Editing a minibinder against an ArsR family transcriptional regulator

The target is an ArsR family transcriptional regulator from Thermoproteota.

Target sequence: MSLELSVVYEDNEVVVFKAPHDEELVELVHNYIKKKGRPVTWKELREVFGGIAGEDRLRKALHKLRERGLLIEVRGGIYATIDMPGAEKLLELMKKFKKLKKEHIEAVFGRIDTN

Starting binder sequence: DEEKEIYFLIKDVFGKKYSKKTLKKLLKNARKFYKNGVRRMKVGEFRIEGISEDSVFLRNENGDVIIVKKKQ

Structure prediction before any mutation:
């Protein structure tokens, strides 16, 4: 994802950006996963958002989305939005299996690899 | 006085003019604190959230966040 940040200062040695506030970050993360239309991994989120947020802020954003009922952690480190096509099938599989494997998720959505 | 310099930088970033010299000091001081194991210590109004090879992430108590990035 190519995110456009506000530049507030620049010279030939440094550039200073305004980063998203916490609620803006929550919205950006939610929209990113939603637009992907498939579950995403923690690794992918770090790669996408690592230039604009530290890991603590990113984890807190994911936690807020889960608290709000907007995001499901299908398996440790794998996230889907509640309204994502195929999410109902994942929820059924989560009830059936004690712990979902990556293959179960890929059977519903196709490959969800990390870089 | 590192706290005052970072304070002035942040005020410049969010509403006032700032100098190239002040930005260089901010980056150098933030990296020094982080490398000396003093993570999350306040530097002026900002806490050091993290660093990378070319960037320092700074956060204040109001939730304002800036990224000071060294050009490659």
């Amino acid at each position: 994802m190519s995110l456009e940040l506000s530049v507030v200062y620049e010279d030939n040695e440094v550039v200073v950006f305004k980063a998203p506030h916490d609620e803006e970050l929550v919205e950006l993360v939610h929209n990113y996963i939603k637009k992907k239309g498939r579950p995403v991994t923690w690794k992918e989120l770090r790669e996408v958002f690592g230039g604009i947020a530290g890991e603590d802020r990113l984890r807190k954003a994911l936690h807020k989305l889960r608290e709000r009922g907007l995001l499901i952690e299908v398996r440790g480190g794998i996230y889907a939005t509640i309204d994502m096509p195929g999410a109902e099938k994942l929820l059924e599989l989560m009830k059936k299996f004690k712990k979902l494997k990556k293959e179960h998720i890929e059977a519903v959505f196709g490959r969800i690899d990390t870089n | 006085d590192e706290e005052k310099e970072i304070y002035f930088l942040i005020k410049d970033v969010f509403g006032k003019k700032y100098s190239k010299k002040t930005l260089k000091k901010l980056l150098k001081n933030a990296r020094k604190f982080y490398k000396n194991g003093v993570r999350r210590m306040k530097v002026g109004e900002f806490r050091i959230e993290g660093i990378s090879e070319d960037s320092v992430f700074l956060r204040n108590e109001n939730g304002d966040v800036i990224i000071v990035k060294k050009k490659q």

All structures and binding effects here are computed estimates that still need testing by experiment.

Is the binder's Lys20Arg and Glu49Leu mutant predicted to weaken or strengthen association with the target?

Result: Weaken it. In the starting binder, Lys20 grazes target Glu13 and Glu49 rests against target Arg57. Leucine gives up a negative charge beside that arginine, but the mutant cannot be placed reliably on the target, so the cause is uncertain. The starting design remains the baseline.

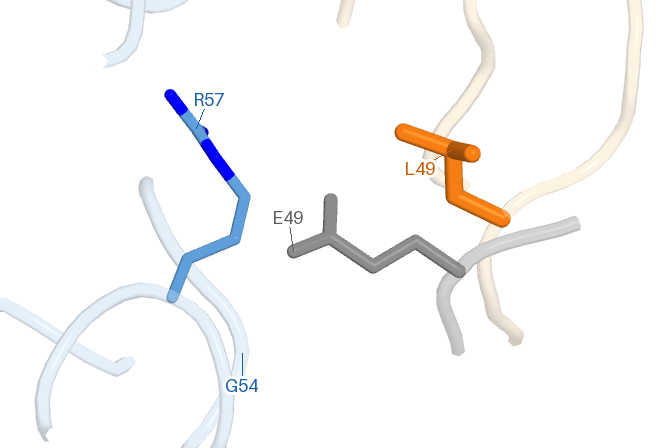
Glu49Leu beside target Gly54 and Arg57, with the old side chain gray, the new one orange and target residues blue. These views use one predicted model apiece and draw its polar contacts as dashes; some don't hold up in repeat predictions, and the text doesn't count them.

How is predicted binding affected by Tyr18Phe?

Result: Positively. Removing the hydroxyl makes this binder loop residue more hydrophobic, yet neither ring holds a steady contact with the target. Binder Phe57 newly meets target Gly54, but the contacts do not clearly explain the gain. Phe18 joins the baseline.

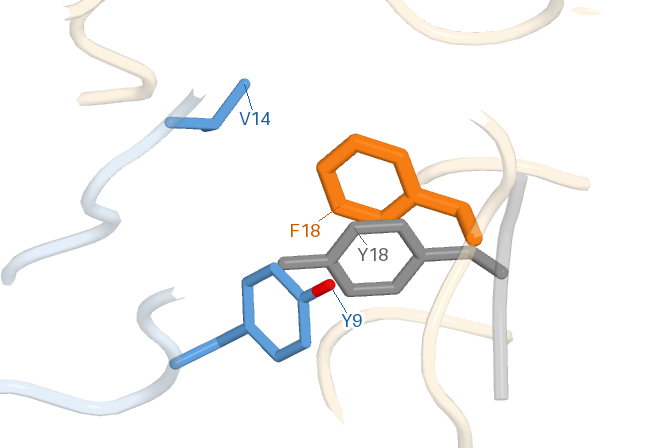
Tyr18Phe near target Tyr9 and Val14, with the old binder laid onto the new pose.

Would the binder be expected to bind better or worse after Ile66Phe?

Result: Better. On the binder's fourth strand, Ile66 touches only target Val16, whereas phenylalanine also reaches Val8 and Lys18. Binder Asp64 gains a salt bridge to that lysine. The broad ring probably helps by covering more nonpolar surface, and it is carried forward.

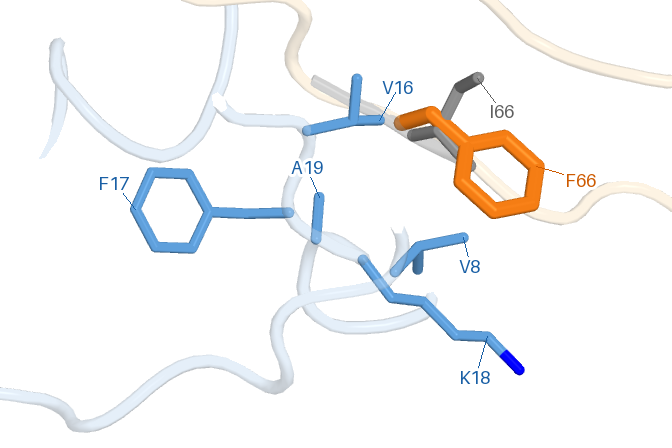
Ile66Phe with target Val8, Val16, Phe17, Lys18 and Ala19.

Do Ser19Gly and Arg59Lys make this a better binder?

Result: No, it is predicted to be no different. Binder loop position 19 has no lasting target contact either way. On the binder's third strand, Lys59 loses arginine's salt bridge to target Asp22 but also escapes the like charge of target Arg57, so the effects may cancel. Neither edit is kept.

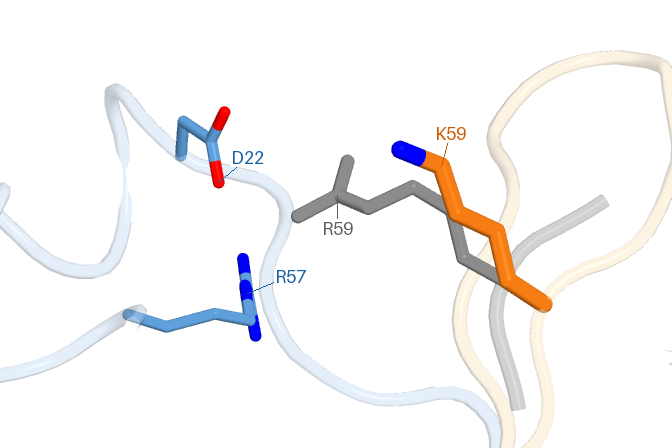
Arg59Lys near target Asp22 and Arg57.

Will Arg59Gln let the binder engage the target more strongly?

Result: No, about as strongly in the prediction. Neutral glutamine gives up both the attraction to target Asp22 and the repulsion from target Arg57, suggesting that a positive charge here brings little net benefit. The baseline stands.

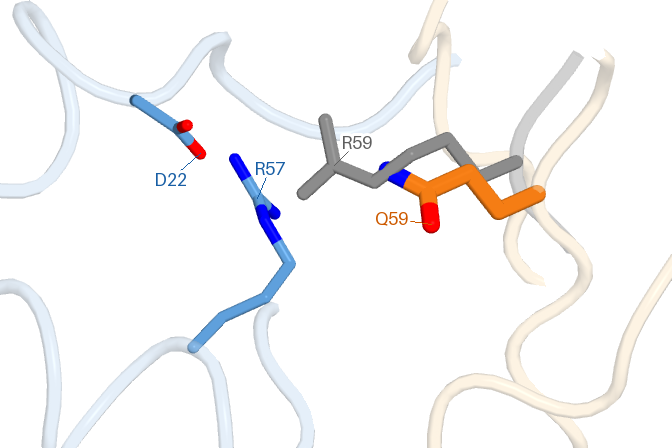
Arg59Gln near target Asp22 and Arg57.

Do Phe18Tyr and Phe66Val leave binding unchanged?

Result: No, predicted binding goes down. In the current baseline, binder Phe18 lies against target Tyr9, a contact that tyrosine loses. Binder Val66 keeps target Val16 but no longer reaches Val8 or Lys18. Either loss of packing could matter, and both edits are dropped.

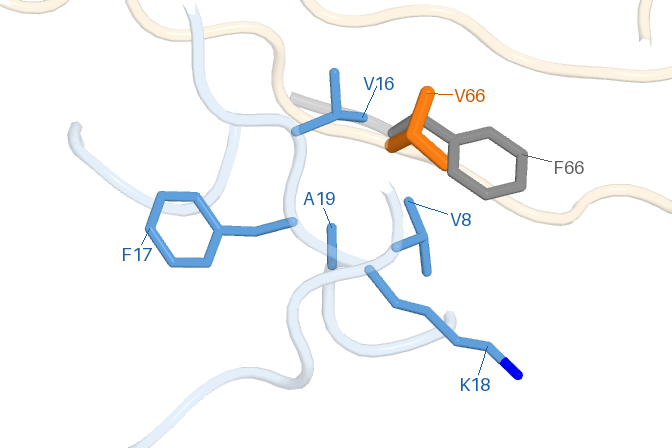
Phe66Val with target Val8, Val16, Phe17, Lys18 and Ala19.

Does Lys17Tyr weaken or strengthen the modelled association?

Result: It does neither. In this binder loop, lysine has no steady partner on the target, and tyrosine only brushes target Tyr9, probably burying too little surface to matter. Lys17 stays.

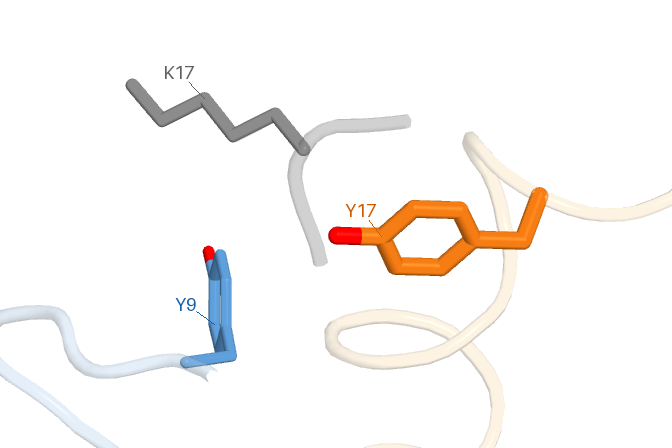
Lys17Tyr near target Tyr9, with the old binder laid onto the new pose.

How is computed binding affected by Phe18Tyr and Glu49Asp?

Result: It isn't, really. The shorter Asp49, on the binder's second strand, keeps its charge and its contact with target Arg57. Binder position 18 loses target Tyr9, and binder Phe66 loses target Val16. Tolerance of Tyr18 here hints that Phe66Val caused the earlier decline, though Asp49 could be compensating. The baseline is unchanged.

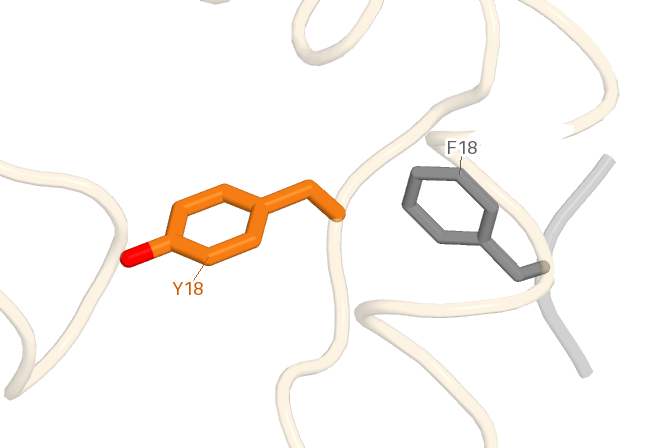
Phe18Tyr, with the old binder laid onto the new pose and no target residue close enough to draw.

Would the binder bind better or worse after Asp64Pro?

Result: Neither, it is expected to be similar. On the binder's fourth strand, Asp64 leans on target Lys18 and forms a salt bridge with it, while proline hardly reaches it. That charge pair seems dispensable, perhaps because water competes for both partners. Asp64 stays.

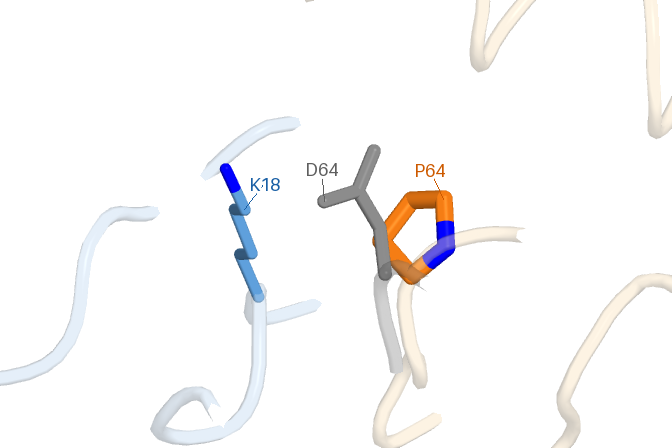
Asp64Pro beside target Lys18.

Does Arg59Met make this a better binder?

Result: No, predicted binding is much the same. Methionine finds no stable contact to replace arginine's bridge to target Asp22, but it also removes a positive charge near target Arg57. The trade again appears even, and the edit is set aside.

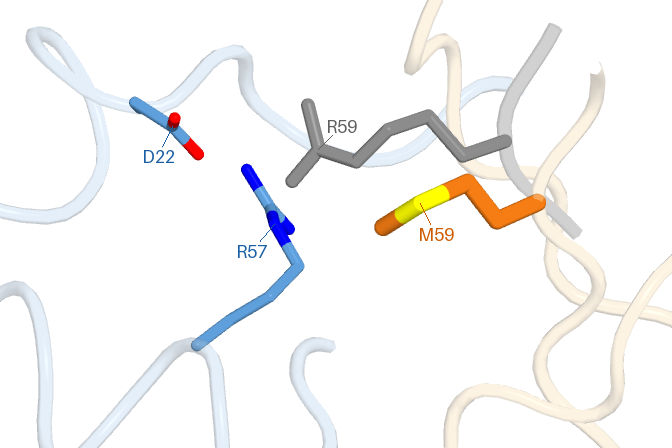
Arg59Met near target Asp22 and Arg57.

Will Arg39Asp and Asp64Lys let the binder engage the target more strongly?

Result: No, about as strongly, as computed. Binder loop position 39 loses its salt bridge to target Asp56, and position 64 now sets a like charge beside its former partner, target Lys18. Binder Glu49 also leaves target Arg57. The contacts do not explain why these losses cost so little. Neither edit is kept.

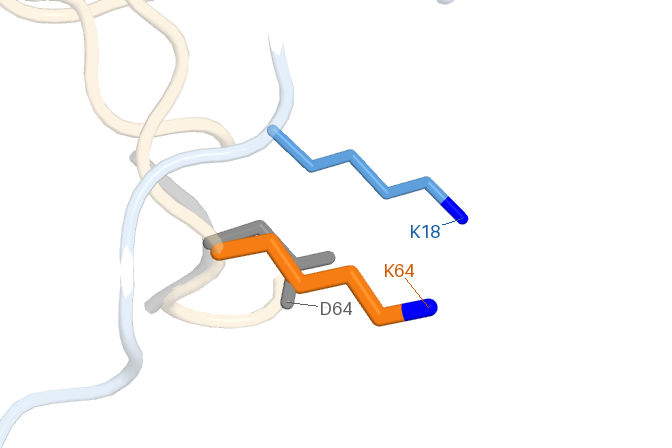
Asp64Lys beside target Lys18.

Does Val65Gly leave predicted binding unchanged?

Result: Yes, essentially unchanged. On the binder's fourth strand, glycine loses valine's packing against target Ala19 and Arg57 but preserves the backbone hydrogen bond to Ala19. Neighbours may compensate: binder Phe57 shifts from target Gly51 to Ala19, and binder Arg59 reaches target Pro20 and Arg57, although the salt bridges to target Asp22 and Lys18 disappear. The baseline keeps Val65.

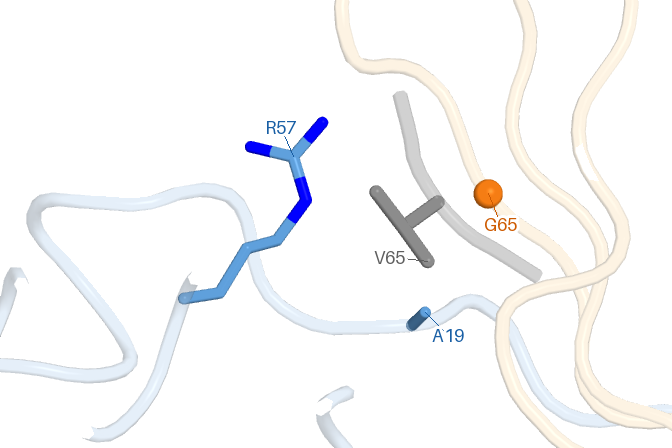
Val65Gly beside target Ala19 and Arg57.

Does Val68Ala weaken or strengthen the computed association?

Result: It does neither. Val68, on the same binder strand, sits against target Val16, while alanine just skims target Val15 and Val16. This small hydrophobic contact seems to contribute little. The baseline stands.

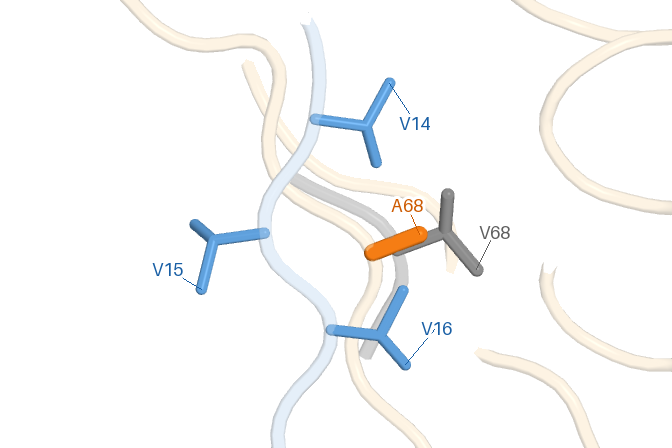
Val68Ala with target Val14, Val15 and Val16.

How is predicted binding affected by Val65Ala and Phe66Leu?

Result: Positively. Binder Ala65 keeps the backbone bond to target Ala19 and the contact with Arg57 but stops packing against Ala19. Binder Leu66 retains only target Val16. Elsewhere, binder Glu49 and Asn62 gain hydrogen bonds to target Gly54 and His21, and binder Arg59 settles against target Arg57, while some contacts with target Phe17, Lys18 and Gly51 go. Smaller side chains may let the binder seat differently, though neither edit can be credited alone. Both enter the baseline.

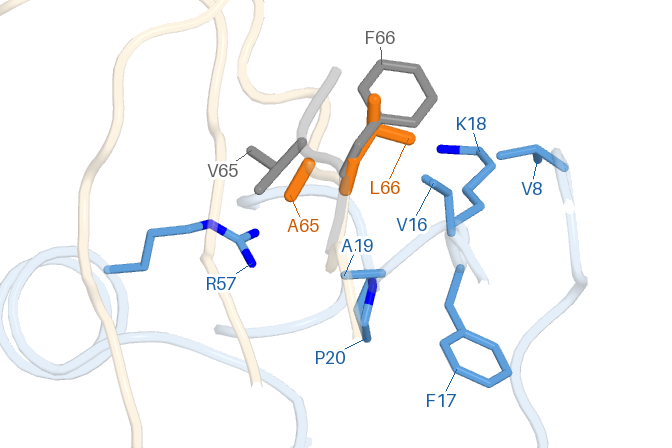
Val65Ala and Phe66Leu with target residues including Val8, Val16, Lys18, Ala19 and Arg57.

Would the binder be expected to bind better or worse after Arg59Gln and Leu66Phe?

Result: Better. Binder Gln59 still lies against target Arg57, losing the bridge to Asp22 but also the repulsion from Arg57 and Lys60. Binder Phe66 extends beyond target Val16 to Val8 and Lys18 again, and binder Phe18 gains target Val8, Tyr9 and Val16. The two rings plausibly cover one hydrophobic patch together, but the edits' contributions cannot be separated. Both are carried forward.

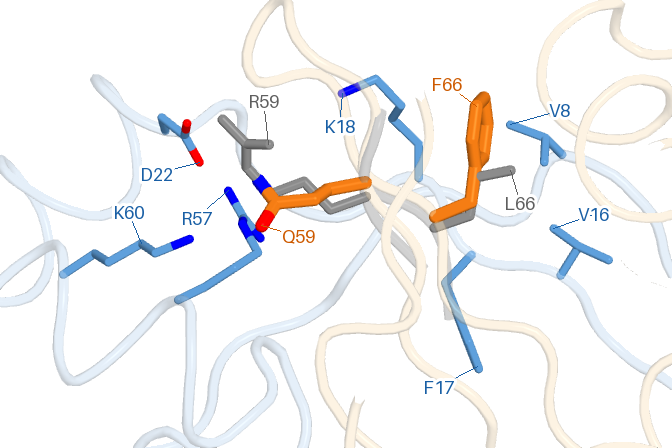
Leu66Phe and Arg59Gln with target residues including Val8, Val16, Lys18, Asp22, Arg57 and Lys60.

Does Phe66Tyr make this a better binder?

Result: No, it is modelled as no different. Tyrosine covers the same target Val8, Val16 and Lys18, and binder Glu49 adds a contact with target Asp56. The hydroxyl appears tolerated without adding anything useful, so Phe66 stays.

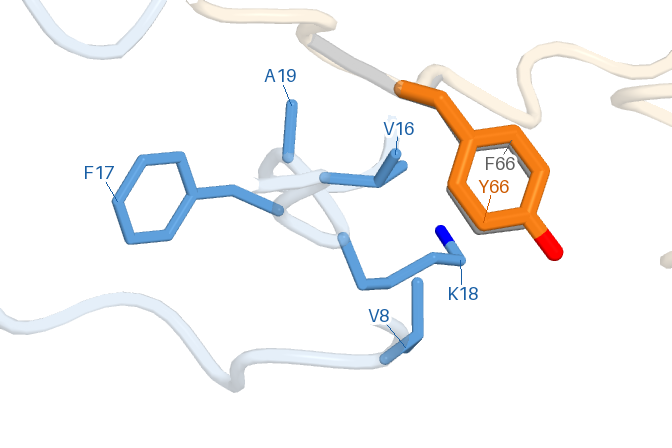
Phe66Tyr with target Val8, Val16, Phe17, Lys18 and Ala19.

Will Lys70Glu let the binder engage the target more strongly?

Result: No, far less strongly in the prediction. Both side chains on the binder's fourth strand only graze target Glu13. However, binder Lys20 loses its hold on target Tyr9 and Asp11 while gaining packing against Glu13, and binder Phe18 loses target Val8. A negative charge near this acidic target loop may repel it and unsettle nearby contacts. Lys70 stays.

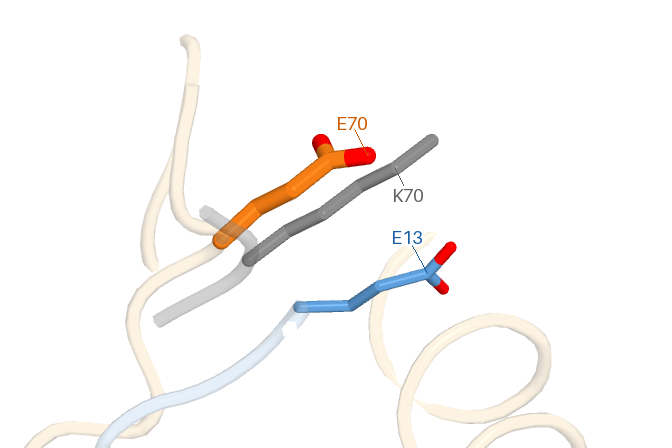
Lys70Glu beside target Glu13.

Do Lys20Ser and Ala65Val leave binding unchanged?

Result: No, predicted binding goes down sharply. Lys20, in the binder's second helix, makes hydrogen bonds with target Tyr9 and Asn12, touches Asp11 and forms a salt bridge with Glu13. Serine merely rests on Glu13. Binder Val65 regains packing against target Ala19 and binder Phe57 gains target Gly51 and Ile52, but binder Leu27 leaves target Val14 and binder Glu49 loses its backbone bond to target Asp56. Losing the lysine is a plausible cause, though the bulkier valine may contribute. Both edits are dropped.

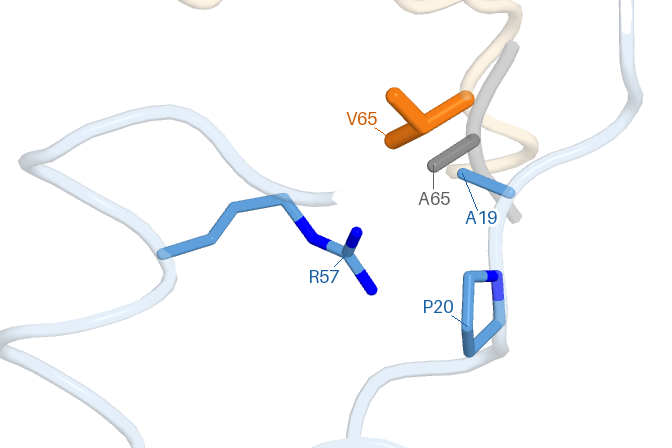
Ala65Val with target Ala19, Pro20 and Arg57.

Does the Phe18Val and Ile67Ser mutant weaken or strengthen the predicted association?

Result: It weakens it. Binder Val18 touches target Tyr9 and adds a backbone hydrogen bond to it, but misses Val8 and Val16. On the binder's fourth strand, Ser67 keeps its backbone bond and contact with target Phe17 but loses Ala19 and Ile52. Binder Leu27 and Arg40 also release target Val14 and Asp56. Both edits remove nonpolar bulk, which probably accounts for the decline, and neither is kept.

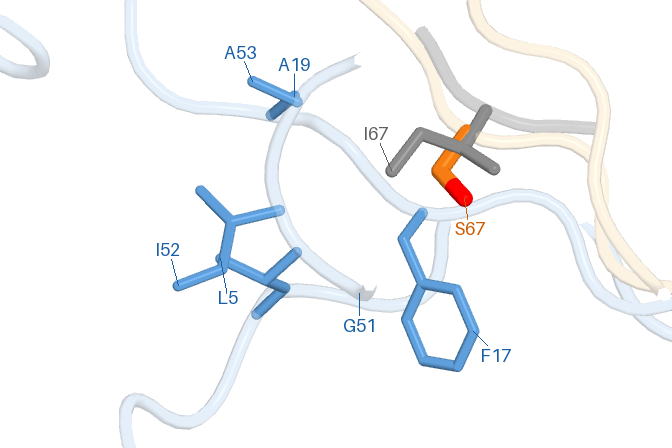
Ile67Ser with target Leu5, Phe17, Ala19, Gly51, Ile52 and Ala53.

The best design overall carries Tyr18Phe, Arg59Gln, Val65Ala and Ile66Phe. It is predicted to bind far better than the start, with a confidently modelled interface.

Final binder sequence: DEEKEIYFLIKDVFGKKFSKKTLKKLLKNARKFYKNGVRRMKVGEFRIEGISEDSVFLQNENGDAFIVKKKQ

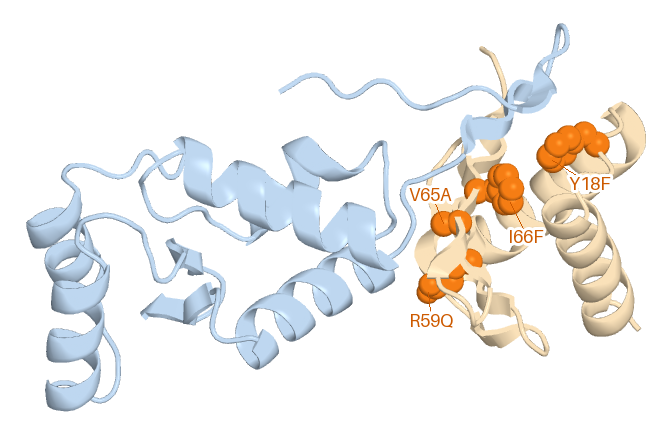
The whole final complex, with the target pale blue, the binder pale orange and side chains that differ from the start as orange spheres.

The predictions favor a binder strand that pairs with the target's backbone, here through binder positions 65, 67, 69 and 71 opposite target Ala19, Phe17, Val15 and Glu13. Around it, they favor hydrophobic cover for target Val8, Tyr9 and Val16, supplied by phenylalanine at binder position 18 and phenylalanine or tyrosine at 66. A small alanine at binder position 65 and a nonpolar isoleucine at 67 also appear suitable, though that evidence comes from paired edits.

Near the target's acidic stretch from Glu10 to Glu13, the predictions favor lysine at binder position 70 and probably at 20. Near target Arg57, either acidic residue seems to serve at binder position 49, and position 59 needs no positive charge. The salt bridges from binder positions 39 and 64 appear optional. The changes to avoid are glutamate at binder position 70 and, less certainly, those that remove the long lysine at 20 or cut the packing side chains down to valine at 18 or 66 or serine at 67.